Reading a minibinder interface, one substitution at a time

A tryptophan sits on a strand of our target, an N-acetyltransferase from Parashewanella, offering its broad ring to a binder. Nearby runs a helix bearing both nonpolar and polar side chains. Our starting point is a helical minibinder of 69 residues.

Target sequence: MPDLMYREAKTQDWNFINLLNVNELKEHLNALWPYQNDRDQLSRIKRSKFYQCHSKIITYQDVDIGYISMKNTDTELVIEEFVLWYDDDEDEIATSVIEQLIIEPLTSGAQVISKARLNHPQIEVYERLGFRRYLETENRVYLRKII

Starting binder: MKGLQDMTPEELKQFLPELEQFLRDNGNLDSEENRAKFERFADELWAAYQAGASEKELMKMLNRFLRSV

Predicted starting complex, target first:
């Protein structure tokens, strides 16, 4: 996927990341905007994750369109957040991001964990890339791939 | 997520005040300077939307504004 670029997320990117997360929640709640208490709680949780994770801004054709947050352990890479604003070609873009940032750089035998909200379209992207579901909670699906 | 150009005019009219409230709640519009930036951004985005600006153009406007406040 030419034109996909990645950069380290910095504090000045927080407004964009925060907006992405609220809009993602809005879509799952079938509402234009979540109520303020839910937004405040979401913002606190996501800000804490932002500082605890390695986060990158995803740029397509010079436009910031999303972000991905990752956490390494000794045995696995965990994709903590992966949110895209862009709807046009979203599956193709999502596929390319995971291929370029996650799959291609890792050595054979490495384990990758991803998670998504229940019924999120991203689940199909992960499955097409060889991730398999291994845990499902009330609100989330967890998937795993061994490189 | 639905792109800005894919919103109906009614959806965009709802999006802008909600974005304003979101930014106020987060402390990003506490200064008069930043409130003025929001008003200018909202007017410019609406005008570009009505003129048929591409999703890329609208998102660049949004990205630039969000970094400025």
């Amino acid at each position: 996927m030419p034109d996909l670029m990645y950069r380290e997320a910095k504090t000045q990117d927080w407004n964009f990341i925060n907006l992405l997360n609220v809009n993602e929640l809005k879509e799952h709640l079938n509402a234009l905007w979540p109520y303020q208490n839910d937004r405040d709680q979401l913002s606190r949780i996501k800000r804490s994750k932002f500082y605890q994770c390695h986060s990158k801004i995803i740029t397509y054709q010079d436009v910031d369109i999303g972000y991905i947050s990752m956490k390494n352990t000794d045995t696995e890479l965990v994709i903590e957040e992966f949110v895209l604003w862009y709807d046009d070609d979203e599956d193709e873009i999502a596929t390319s991001v995971i291929e370029q940032l996650i799959i291609e750089p890792l050595t054979s035998g490495a384990q990758v964990i991803s998670k998504a909200r229940l019924n999120h379209p991203q689940i199909e992207v992960y499955e097409r890339l060889g991730f398999r579901r291994y845990l499902e909670t009330e609100n989330r699906v967890y998937l795993r791939k061994i490189i | 997520m639905k792109g800005l150009q894919d919103m109906t005019p009614e959806e965009l009219k709802q999006f802008l005040p909600e974005l304003e409230q979101f930014l106020r709640d987060n402390g990003n519009l506490d200064s008069e300077e930043n409130r003025a930036k929001f008003e200018r951004f909202a007017d410019e985005l609406w005008a570009a939307y009505q003129a048929g600006a591409s999703e890329k153009e609208l998102m660049k406007m949004l990205n630039r504004f969000l970094r400025s406040v």

Every structure here is a model, and every verdict on binding is a computed prediction, not a measurement.

At the outset, the binder's M1, L4, F15, M59 and L62 gather around that tryptophan, the target's W85. The binder's first helix lies against the target's L19 and V22, while its third reaches F16, V63 and D64. Each candidate is compared with the parent sequence, meaning the best design so far, and every substitution is in the binder.

Would replacing the parent sequence with L19M improve predicted binding? Result: yes, an improvement. In the first helix, methionine rests against the target's L19 just as leucine did, though its flexible chain may settle there more easily. Elsewhere, the binder's K2 moves its backbone hydrogen bond from the target's E27 to W85, its E18 pairs with the target's K26, and its F22 reaches the target's W33. L19M is carried forward.

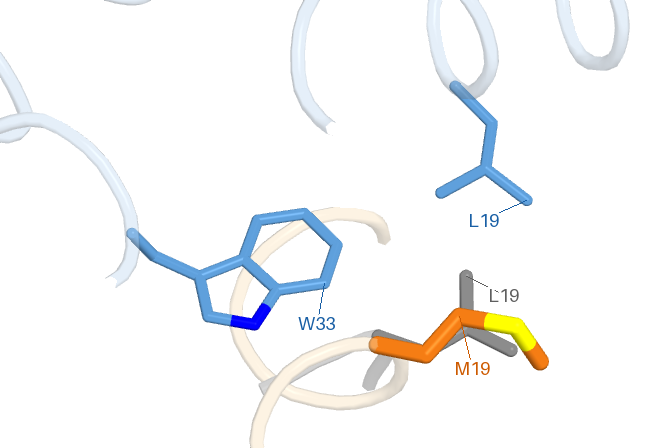
L19M near the target's L19 and W33, with the old side chain in gray, the new in orange and target residues in blue. Dashes in these pictures mark polar contacts in a single prediction; a bond that most other predictions lack is treated as absent in the text.

Does M19I cost us any predicted binding? Result: yes, binding is lost. Isoleucine only grazes the target's L19, and the binder gives up a backbone hydrogen bond to W85 and contacts with W33. Isoleucine is also nonpolar, but it is shorter and branches close to the backbone, so reach and shape probably matter here. M19 stays.

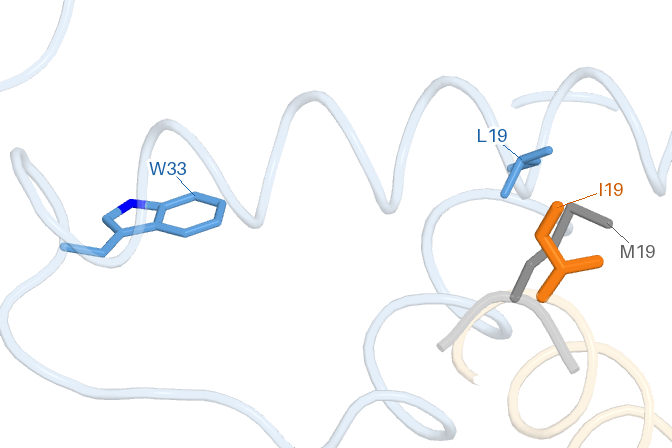
M19I beside the target's L19 and W33.

How should we rate N28L: helps, hurts or neutral? Result: neutral, as modelled. This loop position trades a hydrogen bond with the target's N15 for packing against the same residue, while the first helix sheds contacts with the target's L19 and W33. That hydrogen bond seems dispensable, but with no gain we keep N28.

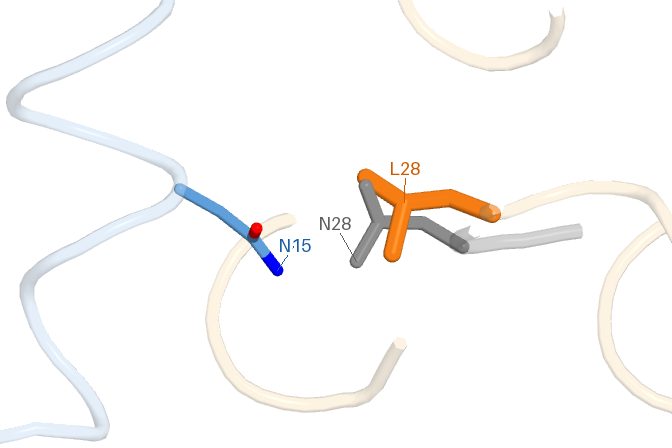
N28L beside the target's N15.

Can we check whether K2L gives the target a stronger partner? Result: no, a weaker one is predicted. Lysine, in the opening loop, hydrogen-bonds through its backbone to the target's W85, whereas leucine merely brushes E27 and W85. The binder's E18 also loses its salt bridge, although its E55 meets the target's Y86. Leucine has the same backbone groups, so the effect may come through how the loop sits.

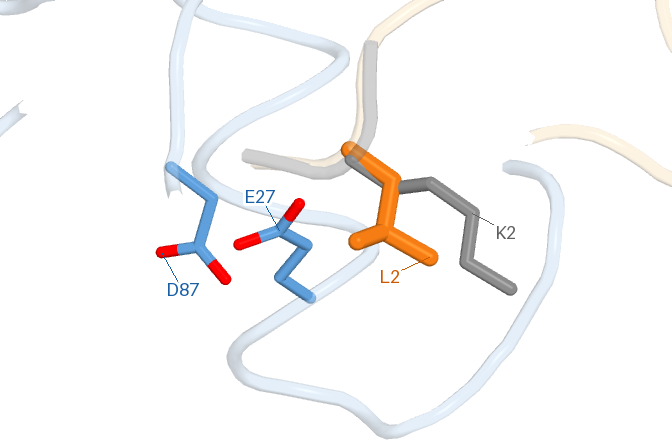
K2L with the target's E27 and D87.

Is L62F likely to gain or lose affinity? Result: it is predicted to lose affinity. From the third helix, leucine touches the target's L19 and W85; phenylalanine keeps both and adds F16. The contacts alone do not explain the loss. Perhaps the rigid ring crowds a space that leucine already fills.

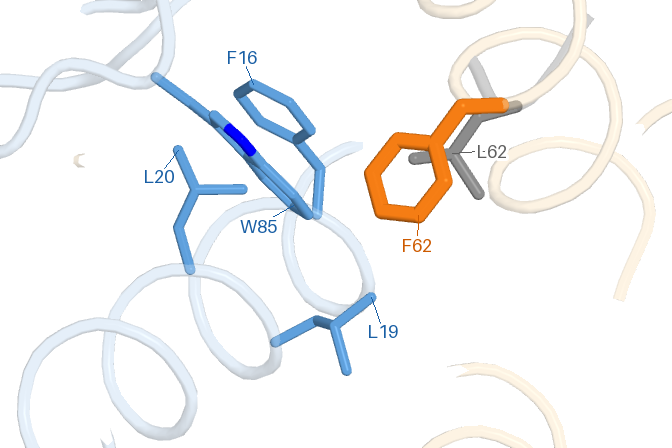
L62F among the target's F16, L19, L20 and W85.

Would switching to F22M improve on the parent sequence? Result: yes, a predicted improvement. In the first helix, phenylalanine lies against the target's N18, L19, V22 and W33, while methionine holds just N18 and L19. However, the binder's F15 now reaches the target's L19, and its L23 meets N15, although its N28 loses a hydrogen bond. A slimmer side chain may let the helix seat better. F22M joins the parent sequence.

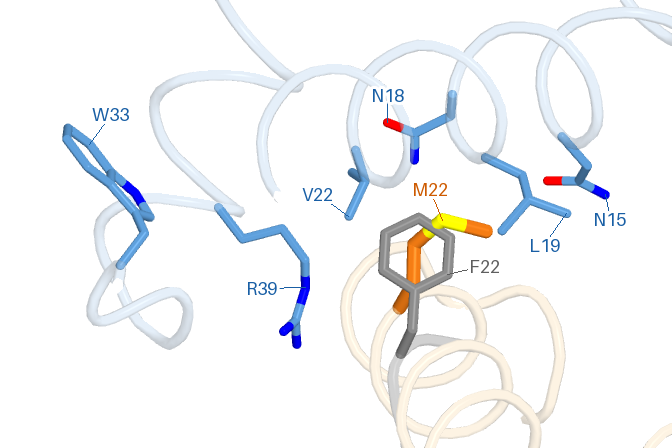
F22M with the target's N15, N18, L19, V22, W33 and R39.

Does E18Y carry a cost in predicted binding? Result: yes, binding drops. In this parent sequence the first-helix glutamate has no stable partner, and tyrosine spreads across the target's L19, V22, W33 and R39. New hydrogen bonds to the target's N15 appear too. Yet the third helix suffers: the binder's K60 leaves the target's D62, and its L66 lets go of N15. Bulk on one helix plausibly pries the other away.

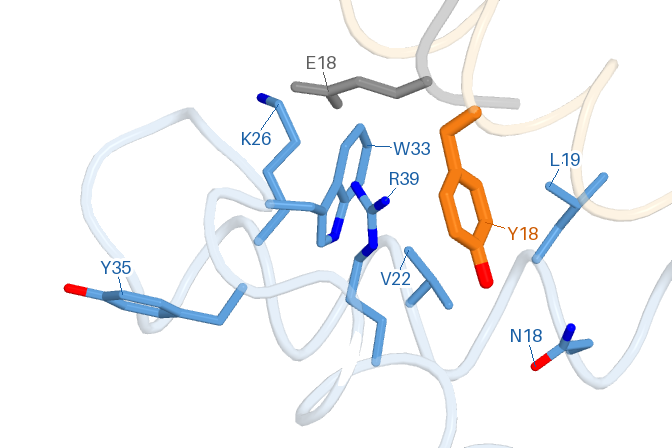
E18Y with nearby target residues, including L19, V22, W33 and R39.

What about N26D: does it help, hurt or do neither? Result: it helps, in the prediction. At the end of the first helix, asparagine only skims the target's W14, N18 and S43. Aspartate, nearly the same shape but negatively charged, hydrogen-bonds to W14 and N18 and forms a salt bridge with R47. The binder's N28 also regains its bond to the target's N15. Hydrogen-bond donors beside a positive charge are a natural setting for a carboxylate. We carry N26D forward.

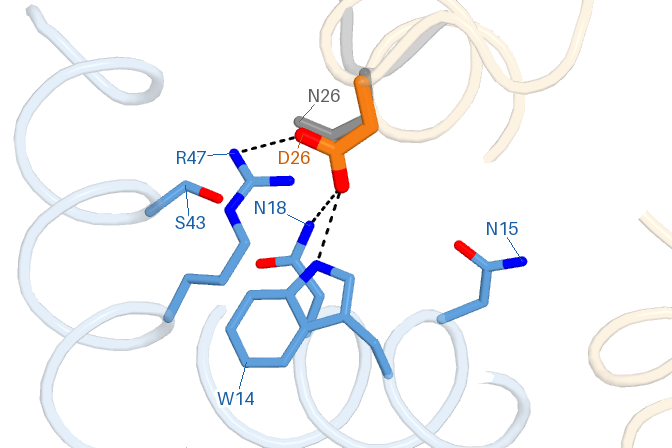
N26D among the target's W14, N15, N18, S43 and R47.

Does M19E offer the target a stronger partner? Result: no, a far weaker one is predicted. Glutamate still touches the target's L19, so the partner is unchanged. The likely problem is chemistry: a carboxylate pressed against leucine gives up water and finds no opposite charge in return.

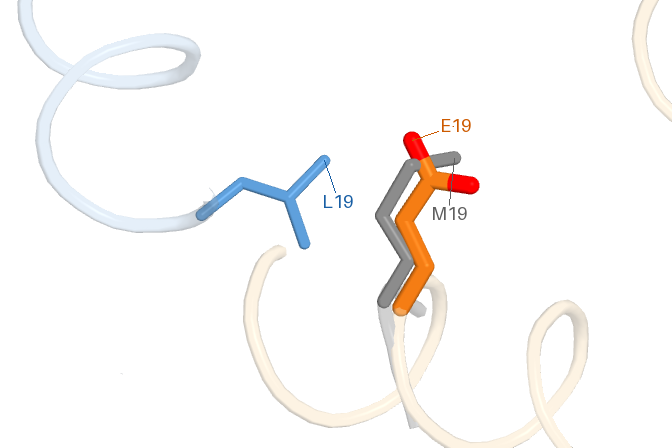
M19E beside the target's L19.

Should we expect L12I to gain or lose affinity? Result: likely neither; predicted affinity holds. Neither side chain makes lasting contact with the target from this spot in the first helix, and the two are chemically similar. The parent sequence stands.

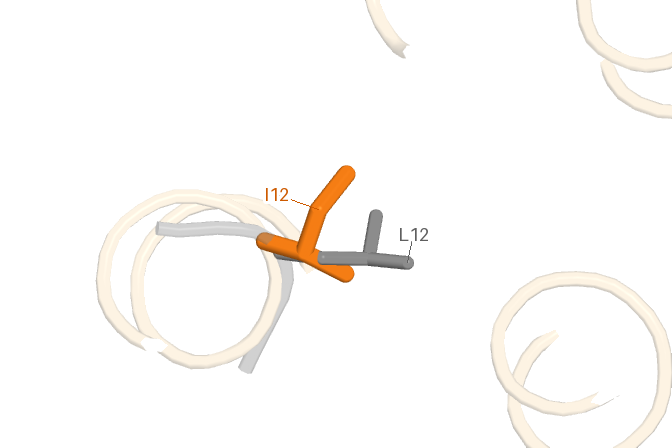
L12I, with no target residue close enough to be drawn.

Would adopting M22A improve predicted binding? Result: no, a large setback. Methionine in the current parent sequence covers the target's N18, L19 and V22, whereas alanine scarcely reaches N18 and V22. Taken with phenylalanine, this suggests a preferred size: a ring may be too bulky, and a methyl group probably leaves a gap.

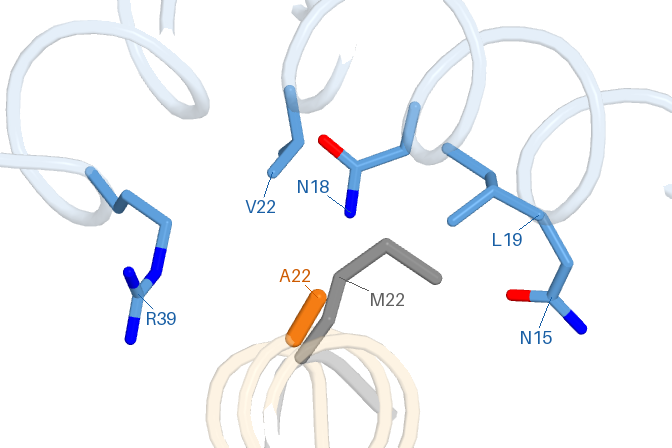
M22A with the target's N15, N18, L19, V22 and R39.

Do we pay anything for G3R? Result: no cost; predicted binding holds. Glycine in the opening loop hardly meets the target's W85 and D87. Arginine leans on Y86 and forms a salt bridge with D88, but the binder's K2 loses its backbone bond to W85. The changes may cancel, and G3 remains.

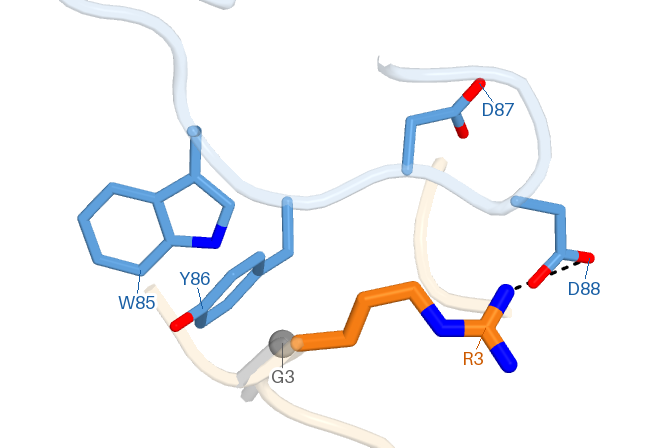
G3R near the target's W85, Y86, D87 and D88.

How does A36Q rate: helpful, harmful or neutral? Result: neutral in the model. This position lies in the second helix, where neither alanine nor the longer, polar glutamine engages the target steadily. We leave it as alanine.

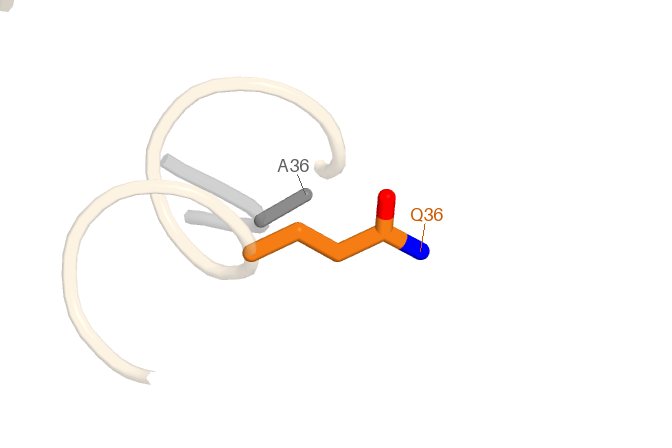
A36Q, with no target residue near enough to show.

Could M7Q make a stronger partner than the parent sequence? Result: no, an equivalent one is predicted. This loop methionine only grazes the target's W85, and glutamine has no steady contact. The binder's K2 again loses its backbone bond to W85, which suggests that losing this bond is not enough to explain K2L. We keep M7.

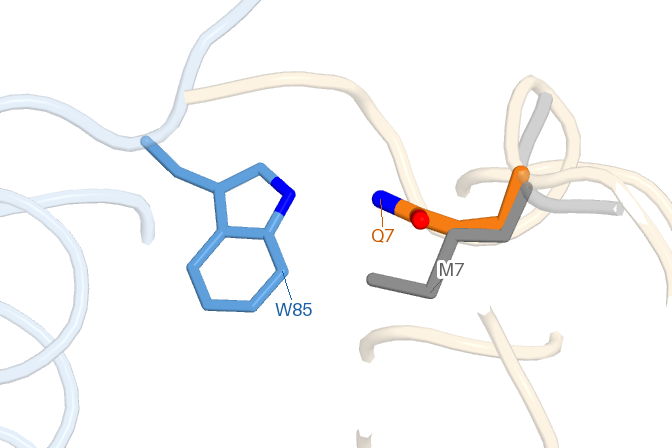
M7Q near the target's W85.

Which way is affinity likely to move with D25N? Result: neither way, by the prediction. The first-helix aspartate sits near the target's D40, a like charge, and asparagine removes that pairing while only just touching D40. The repulsion is presumably mild, perhaps screened by water. D25 stays.

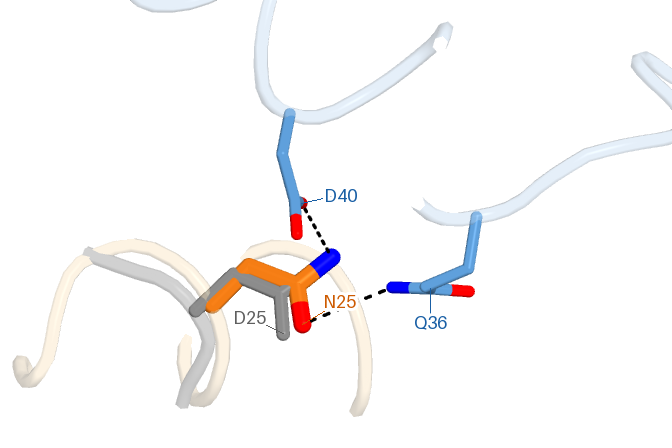
D25N near the target's Q36 and D40.

Would trading the parent sequence for F15L improve predicted binding? Result: no, it is a lateral change. Phenylalanine in the first helix bridges the target's L19 and W85, while leucine keeps only W85. A smaller nonpolar side chain apparently suffices, but it brings no advantage, so F15 remains.

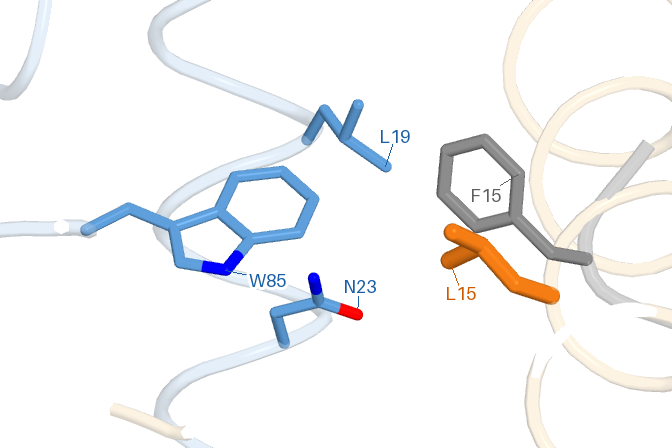
F15L with the target's L19, N23 and W85.

Does L66A cost us anything? Result: yes, a great deal of predicted binding. Near the end of the third helix, leucine lies against the target's N15 and F16 and makes a backbone hydrogen bond to N15. Alanine touches both but lacks the bond. The first helix shifts too: the binder's F15 and M22 leave the target's L19, and its E18 loses the salt bridge to K26. New contacts from the binder's K2 and F15 do not compensate. Leucine's bulk probably helps position the whole binder.

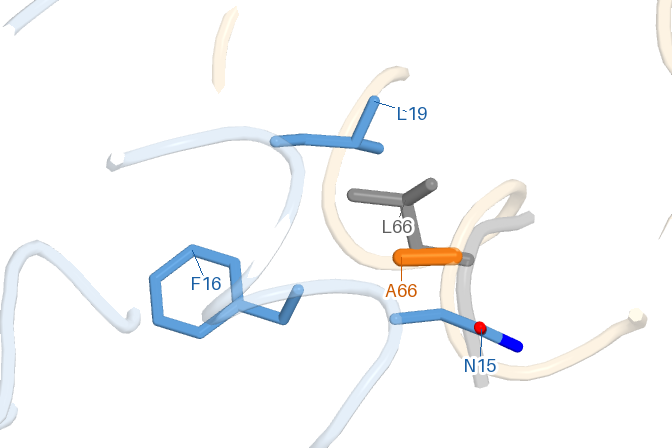
L66A with the target's N15, F16 and L19.

And L4Y: helps, hurts or neutral? Result: it hurts predicted binding badly. Both side chains lie against the target's W85 from the opening loop, and the binder's K56 even adds a contact with the target's Q61. The contacts offer no clear explanation, though a larger ring with a polar tip may fit poorly among the residues surrounding W85.

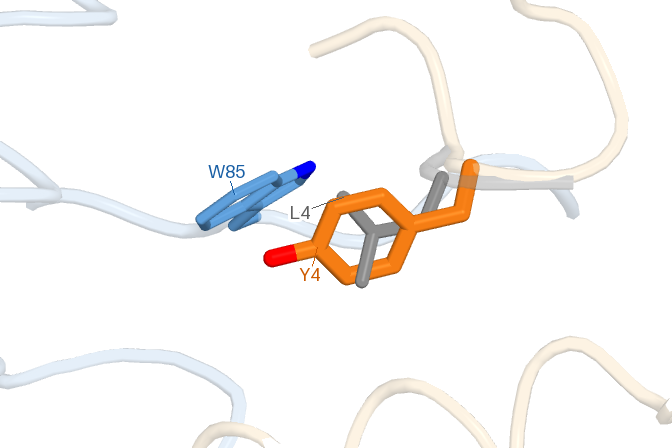
L4Y beside the target's W85.

The best design overall is L19M/F22M/N26D. It is predicted to bind far better than the starting binder, and its interface is modelled with confidence.

Final binder: MKGLQDMTPEELKQFLPEMEQMLRDDGNLDSEENRAKFERFADELWAAYQAGASEKELMKMLNRFLRSV

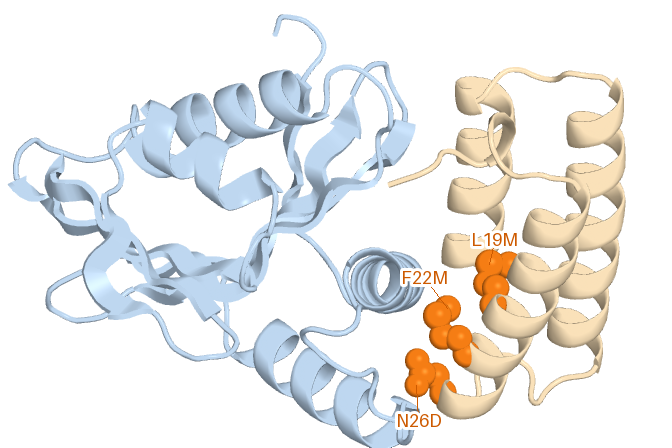
The whole final complex, with the target in pale blue, the binder in pale orange and side chains that differ from the start as orange spheres.

So what does this target want? The predictions favor a well-fitted nonpolar surface over its W85, L19 and F16. On the binder, that means leucine at 4, 62 and 66, flexible methionine at 19 and 22, and either phenylalanine or leucine at 15. At the polar edge they favor aspartate at binder position 26, facing the target's W14, N18 and R47, and they prefer lysine to leucine at binder position 2. The binder's M1, K56, M59, K60 and N63 also contact the target, but remain untested.

The predictions argue against aromatic rings at binder positions 4, 18 and 62, isoleucine or a negative charge at 19, and shrinking 22 or 66 to alanine. The substitutions tried at 3, 7, 12, 25, 28 and 36 make little difference. Throughout, the models favor side chains whose size and charge suit their surroundings, even over ones that touch more of the target.